Designing a minibinder against an ankyrin repeat protein

The target is an ankyrin repeat domain-containing protein from Actinomycetes, possibly a single domain of it.

Target sequence: MSEPDSTSSEPVELRRRAARGDQDAIDELVELAGSRHDLDELRSFADAGSSDAVDILVELAGERGDRAELQRLAAAGSQDAADILEELDS

Starting binder sequence: SERAKEFRKLARLINIHMRRIDRLKLPRLRELILAELREAIREAHEVIPEEEASEAARRFLRDAEEFADRIERELRRQ

Every structure and outcome described here is predicted by a model, and none has been measured in an experiment.

What does His17Tyr do in the binder's first helix?

Prediction: It ranks better than the starting design and becomes the incumbent, the best design so far. Histidine only grazes the target's Glu59, whereas tyrosine rests against it and forms a hydrogen bond. The longer reach of tyrosine, with a hydroxyl that can donate to a carboxylate, probably explains the gain.

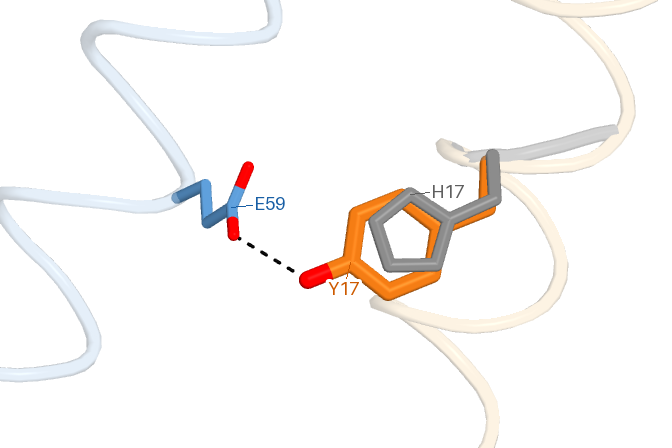
His17Tyr is shown beside the target's Glu59, with the old side chain gray, the new one orange and target residues blue. Dashes in these pictures mark polar contacts in a single prediction; the text follows the consensus of the predictions, so the two can differ.

How does Leu29Val fare in the binder's second helix?

Prediction: It scores far below the incumbent. Leucine lies against the target's Asp27, Glu28 and Glu31, and with valine the model cannot place the binder confidently. Valine is shorter and less suited to a helix, so lost reach or a less stable helix could be responsible.

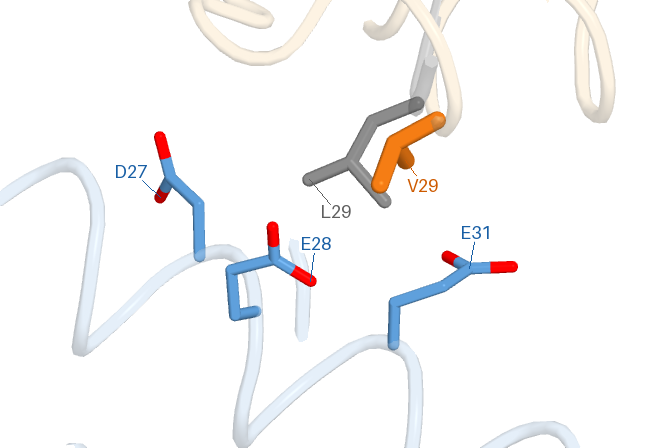
Leu29Val is laid onto the earlier design's pose, with the target's Asp27, Glu28 and Glu31.

What happens when Lys9Glu and Arg12Gly enter the first helix together?

Prediction: The pair comes out far behind. Lys9 has no lasting target contact, but Arg12 forms a salt bridge with the target's Glu87 and leans on Asp83 and Ile84. The variant has no reliable binding pose. Glycine removes that side chain and can loosen a helix, while glutamate brings negative charge toward an acidic target; either or both may contribute.

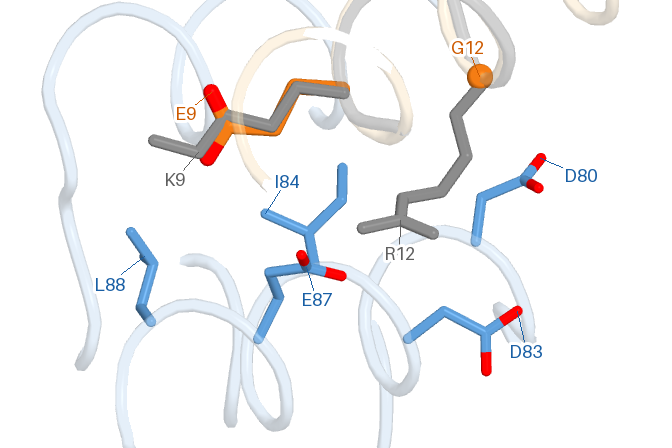
Arg12Gly and Lys9Glu are laid onto the earlier design's pose, with the target's Asp80, Asp83, Ile84, Glu87 and Leu88.

And Leu29Ala, in the second helix?

Prediction: This ranks far worse than the incumbent. Leucine's packing against the target's Asp27, Glu28 and Glu31 again gives way to an uncertain pose. Alanine suits helices well, so insufficient reach is the simpler explanation for both it and valine.

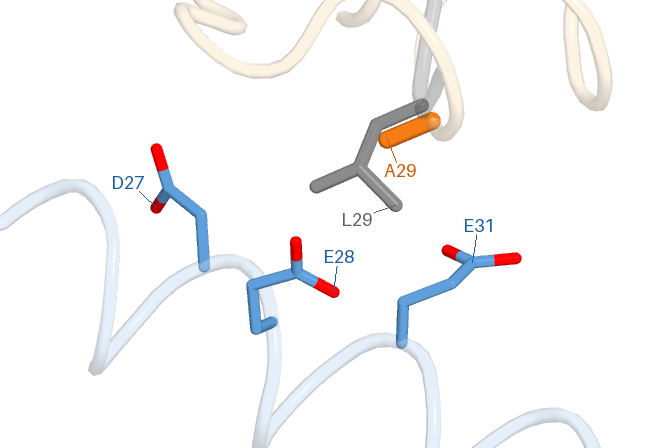
Leu29Ala is overlaid on the earlier design's pose, alongside the target's Asp27, Glu28 and Glu31.

How does the binder respond to Leu26Gln, in the loop after its first helix, together with Ala56Glu in its third helix?

Prediction: The variant comes out ahead, and both mutations carry forward. Glutamine keeps leucine's packing on the target's Asp24 and Glu28 and adds a hydrogen bond to the backbone of Asp24. The binder's Arg12 also gains contact with the target's Asp80. Binder position 56 makes no consistent contact before or after. The new hydrogen bond is a plausible cause, although this step cannot separate the two mutations.

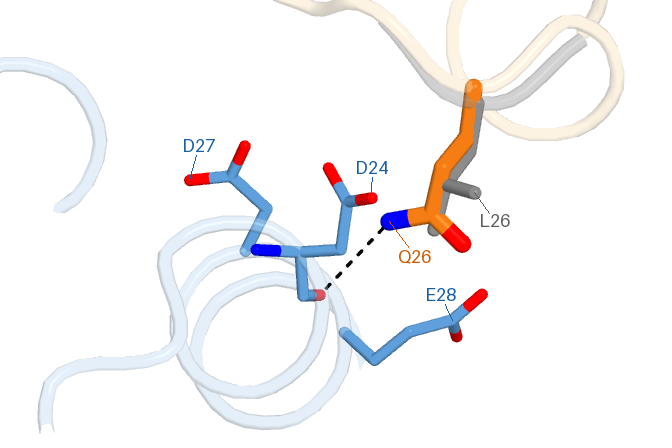
Leu26Gln is shown with the target's Asp24, Asp27 and Glu28.

What follows from Gln26Ala in that loop?

Prediction: The design falls far behind the incumbent. Alanine loses both the backbone hydrogen bond to the target's Asp24 and the packing on Asp24 and Glu28. The binder's Arg20 picks up a salt bridge with the target's Glu59, evidently without compensating. Since the binder's Glu56 is still present, this step shows that glutamine contributes, though it does not apportion the previous gain.

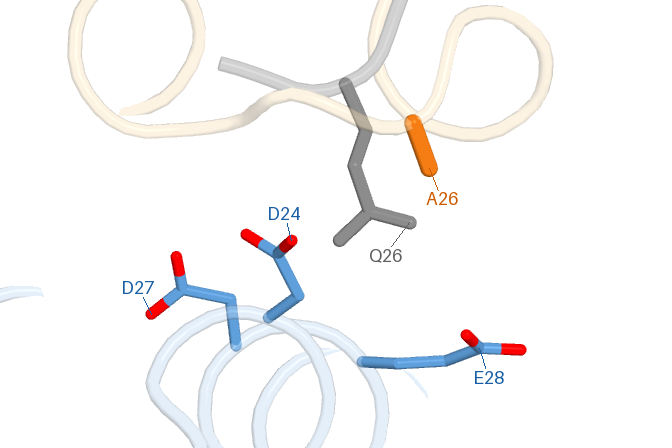
Gln26Ala appears beside the target's Asp24, Asp27 and Glu28.

Where do Arg20His in the first helix and Arg28Leu in the second leave the design?

Prediction: They put it far below the incumbent. Arg20 forms salt bridges with the target's Glu31 and Asp52 and lies across Asp55 and Ile56, while the binder's Arg28 pairs with the target's Glu28. The variant yields no trustworthy pose. Histidine is shorter and mostly neutral, and leucine is uncharged, so lost charge pairing is a likely cause, with each mutation's share unknown.

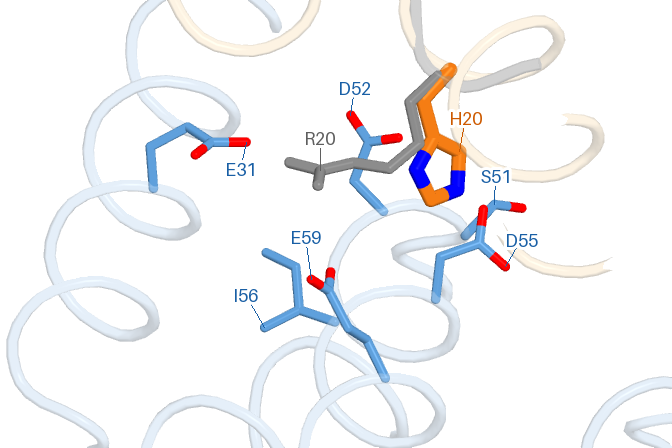
Arg20His is placed on the earlier design's pose, with the target's Glu31, Ser51, Asp52, Asp55, Ile56 and Glu59.

What about Lys5Ile with Arg23Ser, toward opposite ends of the first helix?

Prediction: Together they rank far worse. Lys5 hydrogen-bonds to the backbone of the target's Ser90, whereas isoleucine merely brushes Glu87. Arg23 touches the target's Ser51 and forms salt bridges with Asp52 and Asp55, whereas serine only skims Asp27. The binder's Arg20 again gains a bridge to the target's Glu59. Losing Arg23's charge and reach looks costly, but the change at Lys5 may also matter.

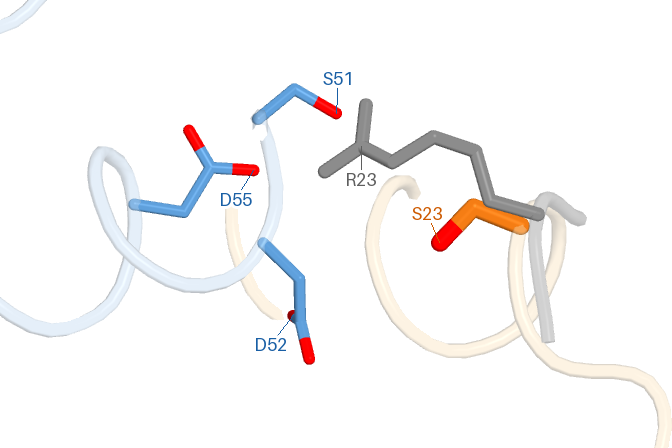
Arg23Ser is shown with the target's Ser51, Asp52 and Asp55.

How do Arg20Leu in the first helix and Leu29Thr in the second perform as a pair?

Prediction: The variant scores far below the incumbent. The model finds no convincing pose to replace the one in which Arg20 pairs with the target's Glu31 and Asp52 and Leu29 rests on Asp27, Glu28 and Glu31. Leucine cannot form salt bridges, and threonine is about as short as valine. Because shortening position 29 is damaging by itself, this says little about position 20 alone.

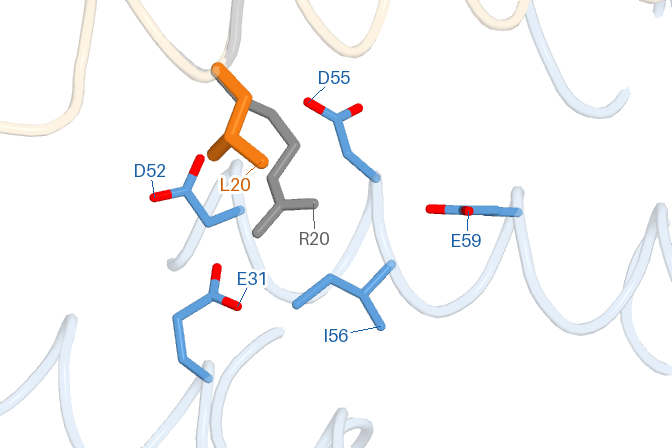
Arg20Leu is laid onto the earlier design's pose, with the target's Glu31, Asp52, Asp55, Ile56 and Glu59.

What is the effect of Glu36Lys in the second helix?

Prediction: It ranks better and joins the incumbent. Neither side chain holds a steady contact with the target at this stage, so direct contacts do not explain the result. In the starting design, however, the binder's Glu36 sits near the target's like-charged Glu31. Reversing its charge may improve longer-range attraction to the acidic surface.

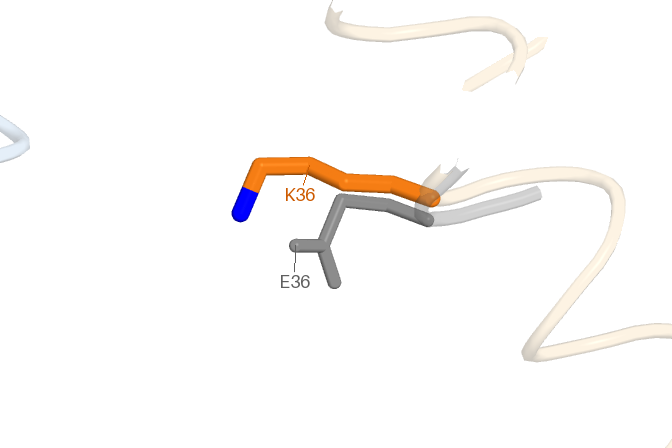
Glu36Lys is shown with no target residue close enough to be drawn.

How does Gln26Tyr compare in the loop?

Prediction: It comes out far behind. Tyrosine still packs on the target's Asp24 and Glu28, but its hydrogen bond goes to the target's Arg17 instead of the Asp24 backbone. Meanwhile, the binder's Arg20 trades its salt bridge with the target's Asp52 for one with Glu59. The bulky ring may shift how the binder sits, and the result suggests that one hydrogen bond cannot simply stand in for another.

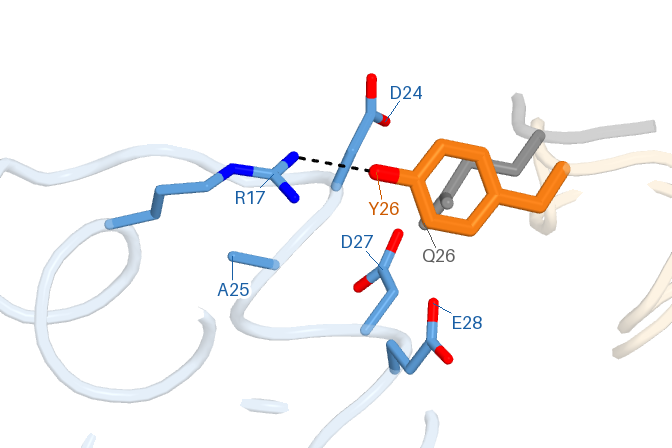
Gln26Tyr is shown among the target's Arg17, Asp24, Ala25, Asp27 and Glu28.

What does Lys25Glu do in the same loop?

Prediction: The design ranks worse than the incumbent. Lysine makes only glancing contact with the target's Asp24, and glutamate puts a negative charge close to that same aspartate. Repulsion probably explains the loss, so charge can count even at the interface's edge.

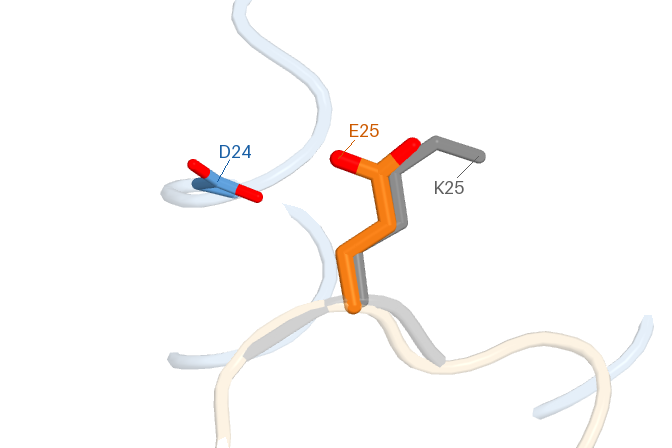
Lys25Glu appears next to the target's Asp24.

What comes of combining Arg28Asn and Leu29His in the second helix?

Prediction: The combination scores far below the incumbent. Asparagine gives up the salt bridge to the target's Glu28, and histidine packs on Glu28 without retaining leucine's contacts with Asp27 and Glu31. Elsewhere, the binder's Ile16 leaves the target's Asp80, Leu24 leaves Asp27, and Gln26 loses its backbone hydrogen bond. New contacts from the binder's Arg8 to Glu87 and Arg20 to Glu59 do not make up the difference. The whole interface seems to shift, and neither mutation can be singled out.

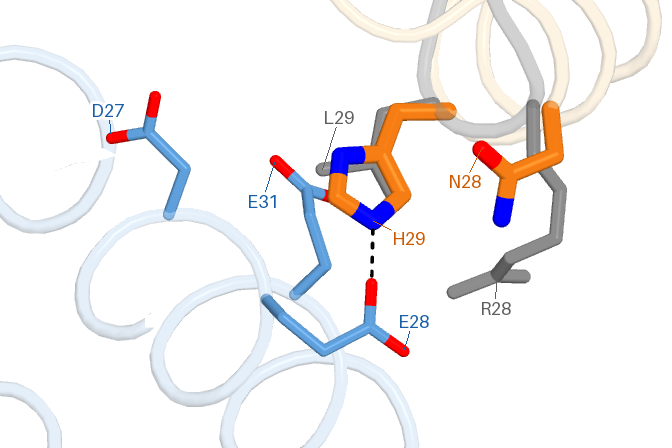
Leu29His and Arg28Asn are shown with the target's Asp27, Glu28 and Glu31.

How does Arg19Gln fare in the first helix?

Prediction: It ranks far worse. Arginine forms salt bridges with the target's Asp55 and Asp80, and with glutamine the binder's placement becomes uncertain. Glutamine can donate hydrogen bonds but is shorter and neutral, which suggests that these aspartates call for a long, positively charged partner.

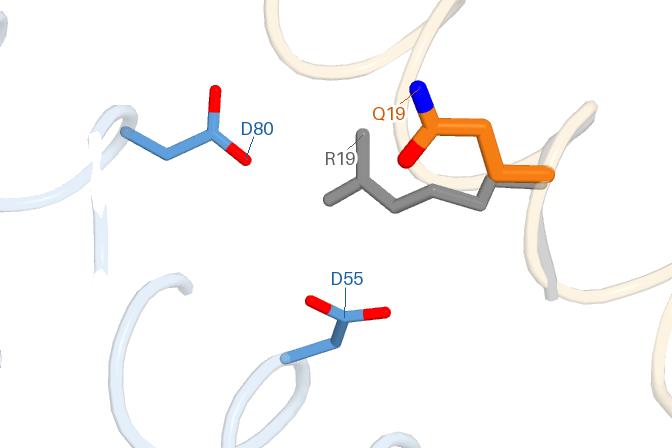
Arg19Gln is overlaid on the earlier design's pose, with the target's Asp55 and Asp80.

What happens with Tyr17Leu in the first helix and Gln26Phe in the loop?

Prediction: The pair lands far behind the incumbent. The binder's Tyr17 hydrogen-bonds to the target's Glu59, and Gln26 to the Asp24 backbone. Neither new side chain can make such bonds, and no dependable pose emerges. Their loss may contribute, as may the bulk of a ring at position 26, but the effects are not separated.

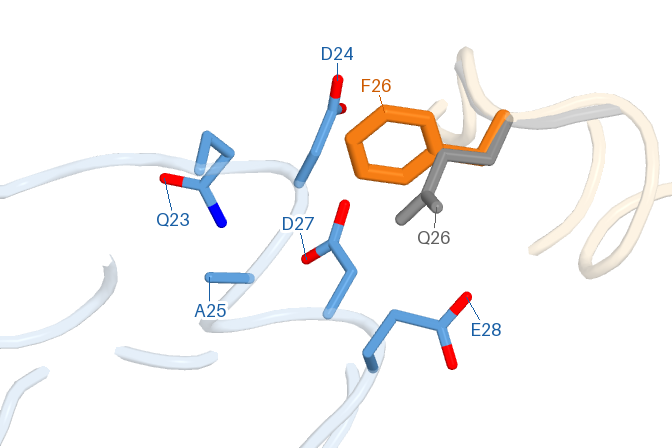
Gln26Phe is placed on the earlier design's pose, with the target's Gln23, Asp24, Ala25, Asp27 and Glu28.

And Arg8Lys, early in the first helix?

Prediction: It scores about level with the incumbent and is not kept. By now Arg8 scarcely reaches the target's Glu87, whereas lysine packs against it and forms a salt bridge. The added contact brings no clear benefit, perhaps because both residues supply the same charge at a peripheral site.

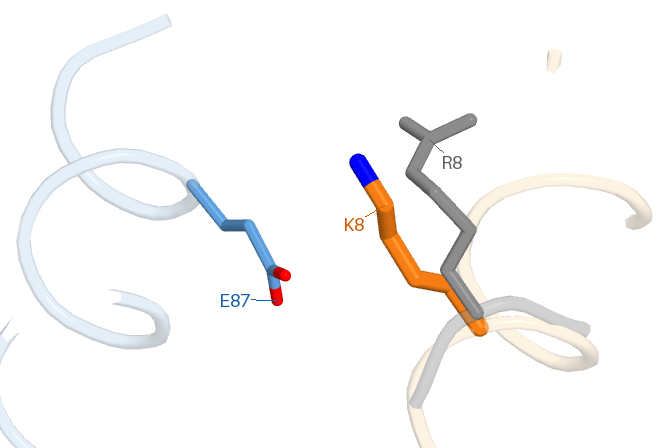
Arg8Lys is shown beside the target's Glu87.

The best design overall carries His17Tyr, Leu26Gln, Glu36Lys and Ala56Glu. It ranks far better than the start, and its predicted interface is confident.

Final binder sequence: SERAKEFRKLARLINIYMRRIDRLKQPRLRELILAKLREAIREAHEVIPEEEASEEARRFLRDAEEFADRIERELRRQ

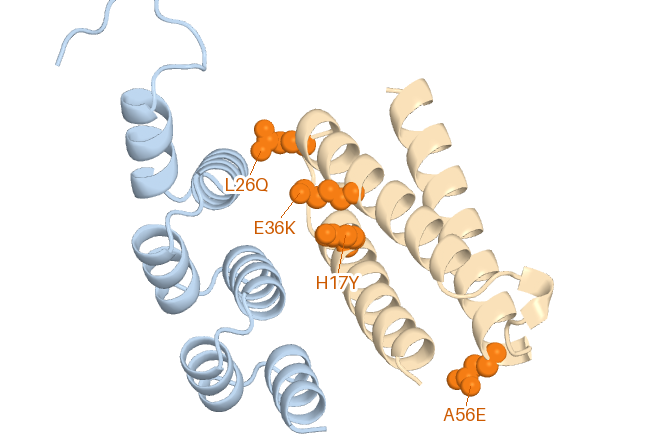
The whole final complex shows the target in pale blue and the binder in pale orange, with side chains that differ from the start as orange spheres.

For this acidic target, the predictions favor long, positive side chains on the binder: Arg12 facing the target's Glu87, Arg19 between Asp55 and Asp80, Arg20 between Glu31 and Asp52, Arg23 at Asp52 and Asp55, and Arg28 at Glu28. The evidence is clearest for Arg19, the only one of these whose charge is removed in isolation.

They also favor leucine at binder position 29 to span the target's Asp27, Glu28 and Glu31, tyrosine at 17 to hydrogen-bond with Glu59, and glutamine at 26 to reach the Asp24 backbone. The binder's Leu13, Ile16 and Leu24 supply further packing, though none is varied here. At the margins, lysine is preferred to glutamate at binder positions 25 and 36, and either arginine or lysine serves at 8. The predictions argue against shortening Leu29, putting alanine or an aromatic ring at 26, stripping charge from the interface arginines, and placing acidic side chains near the target's carboxylates.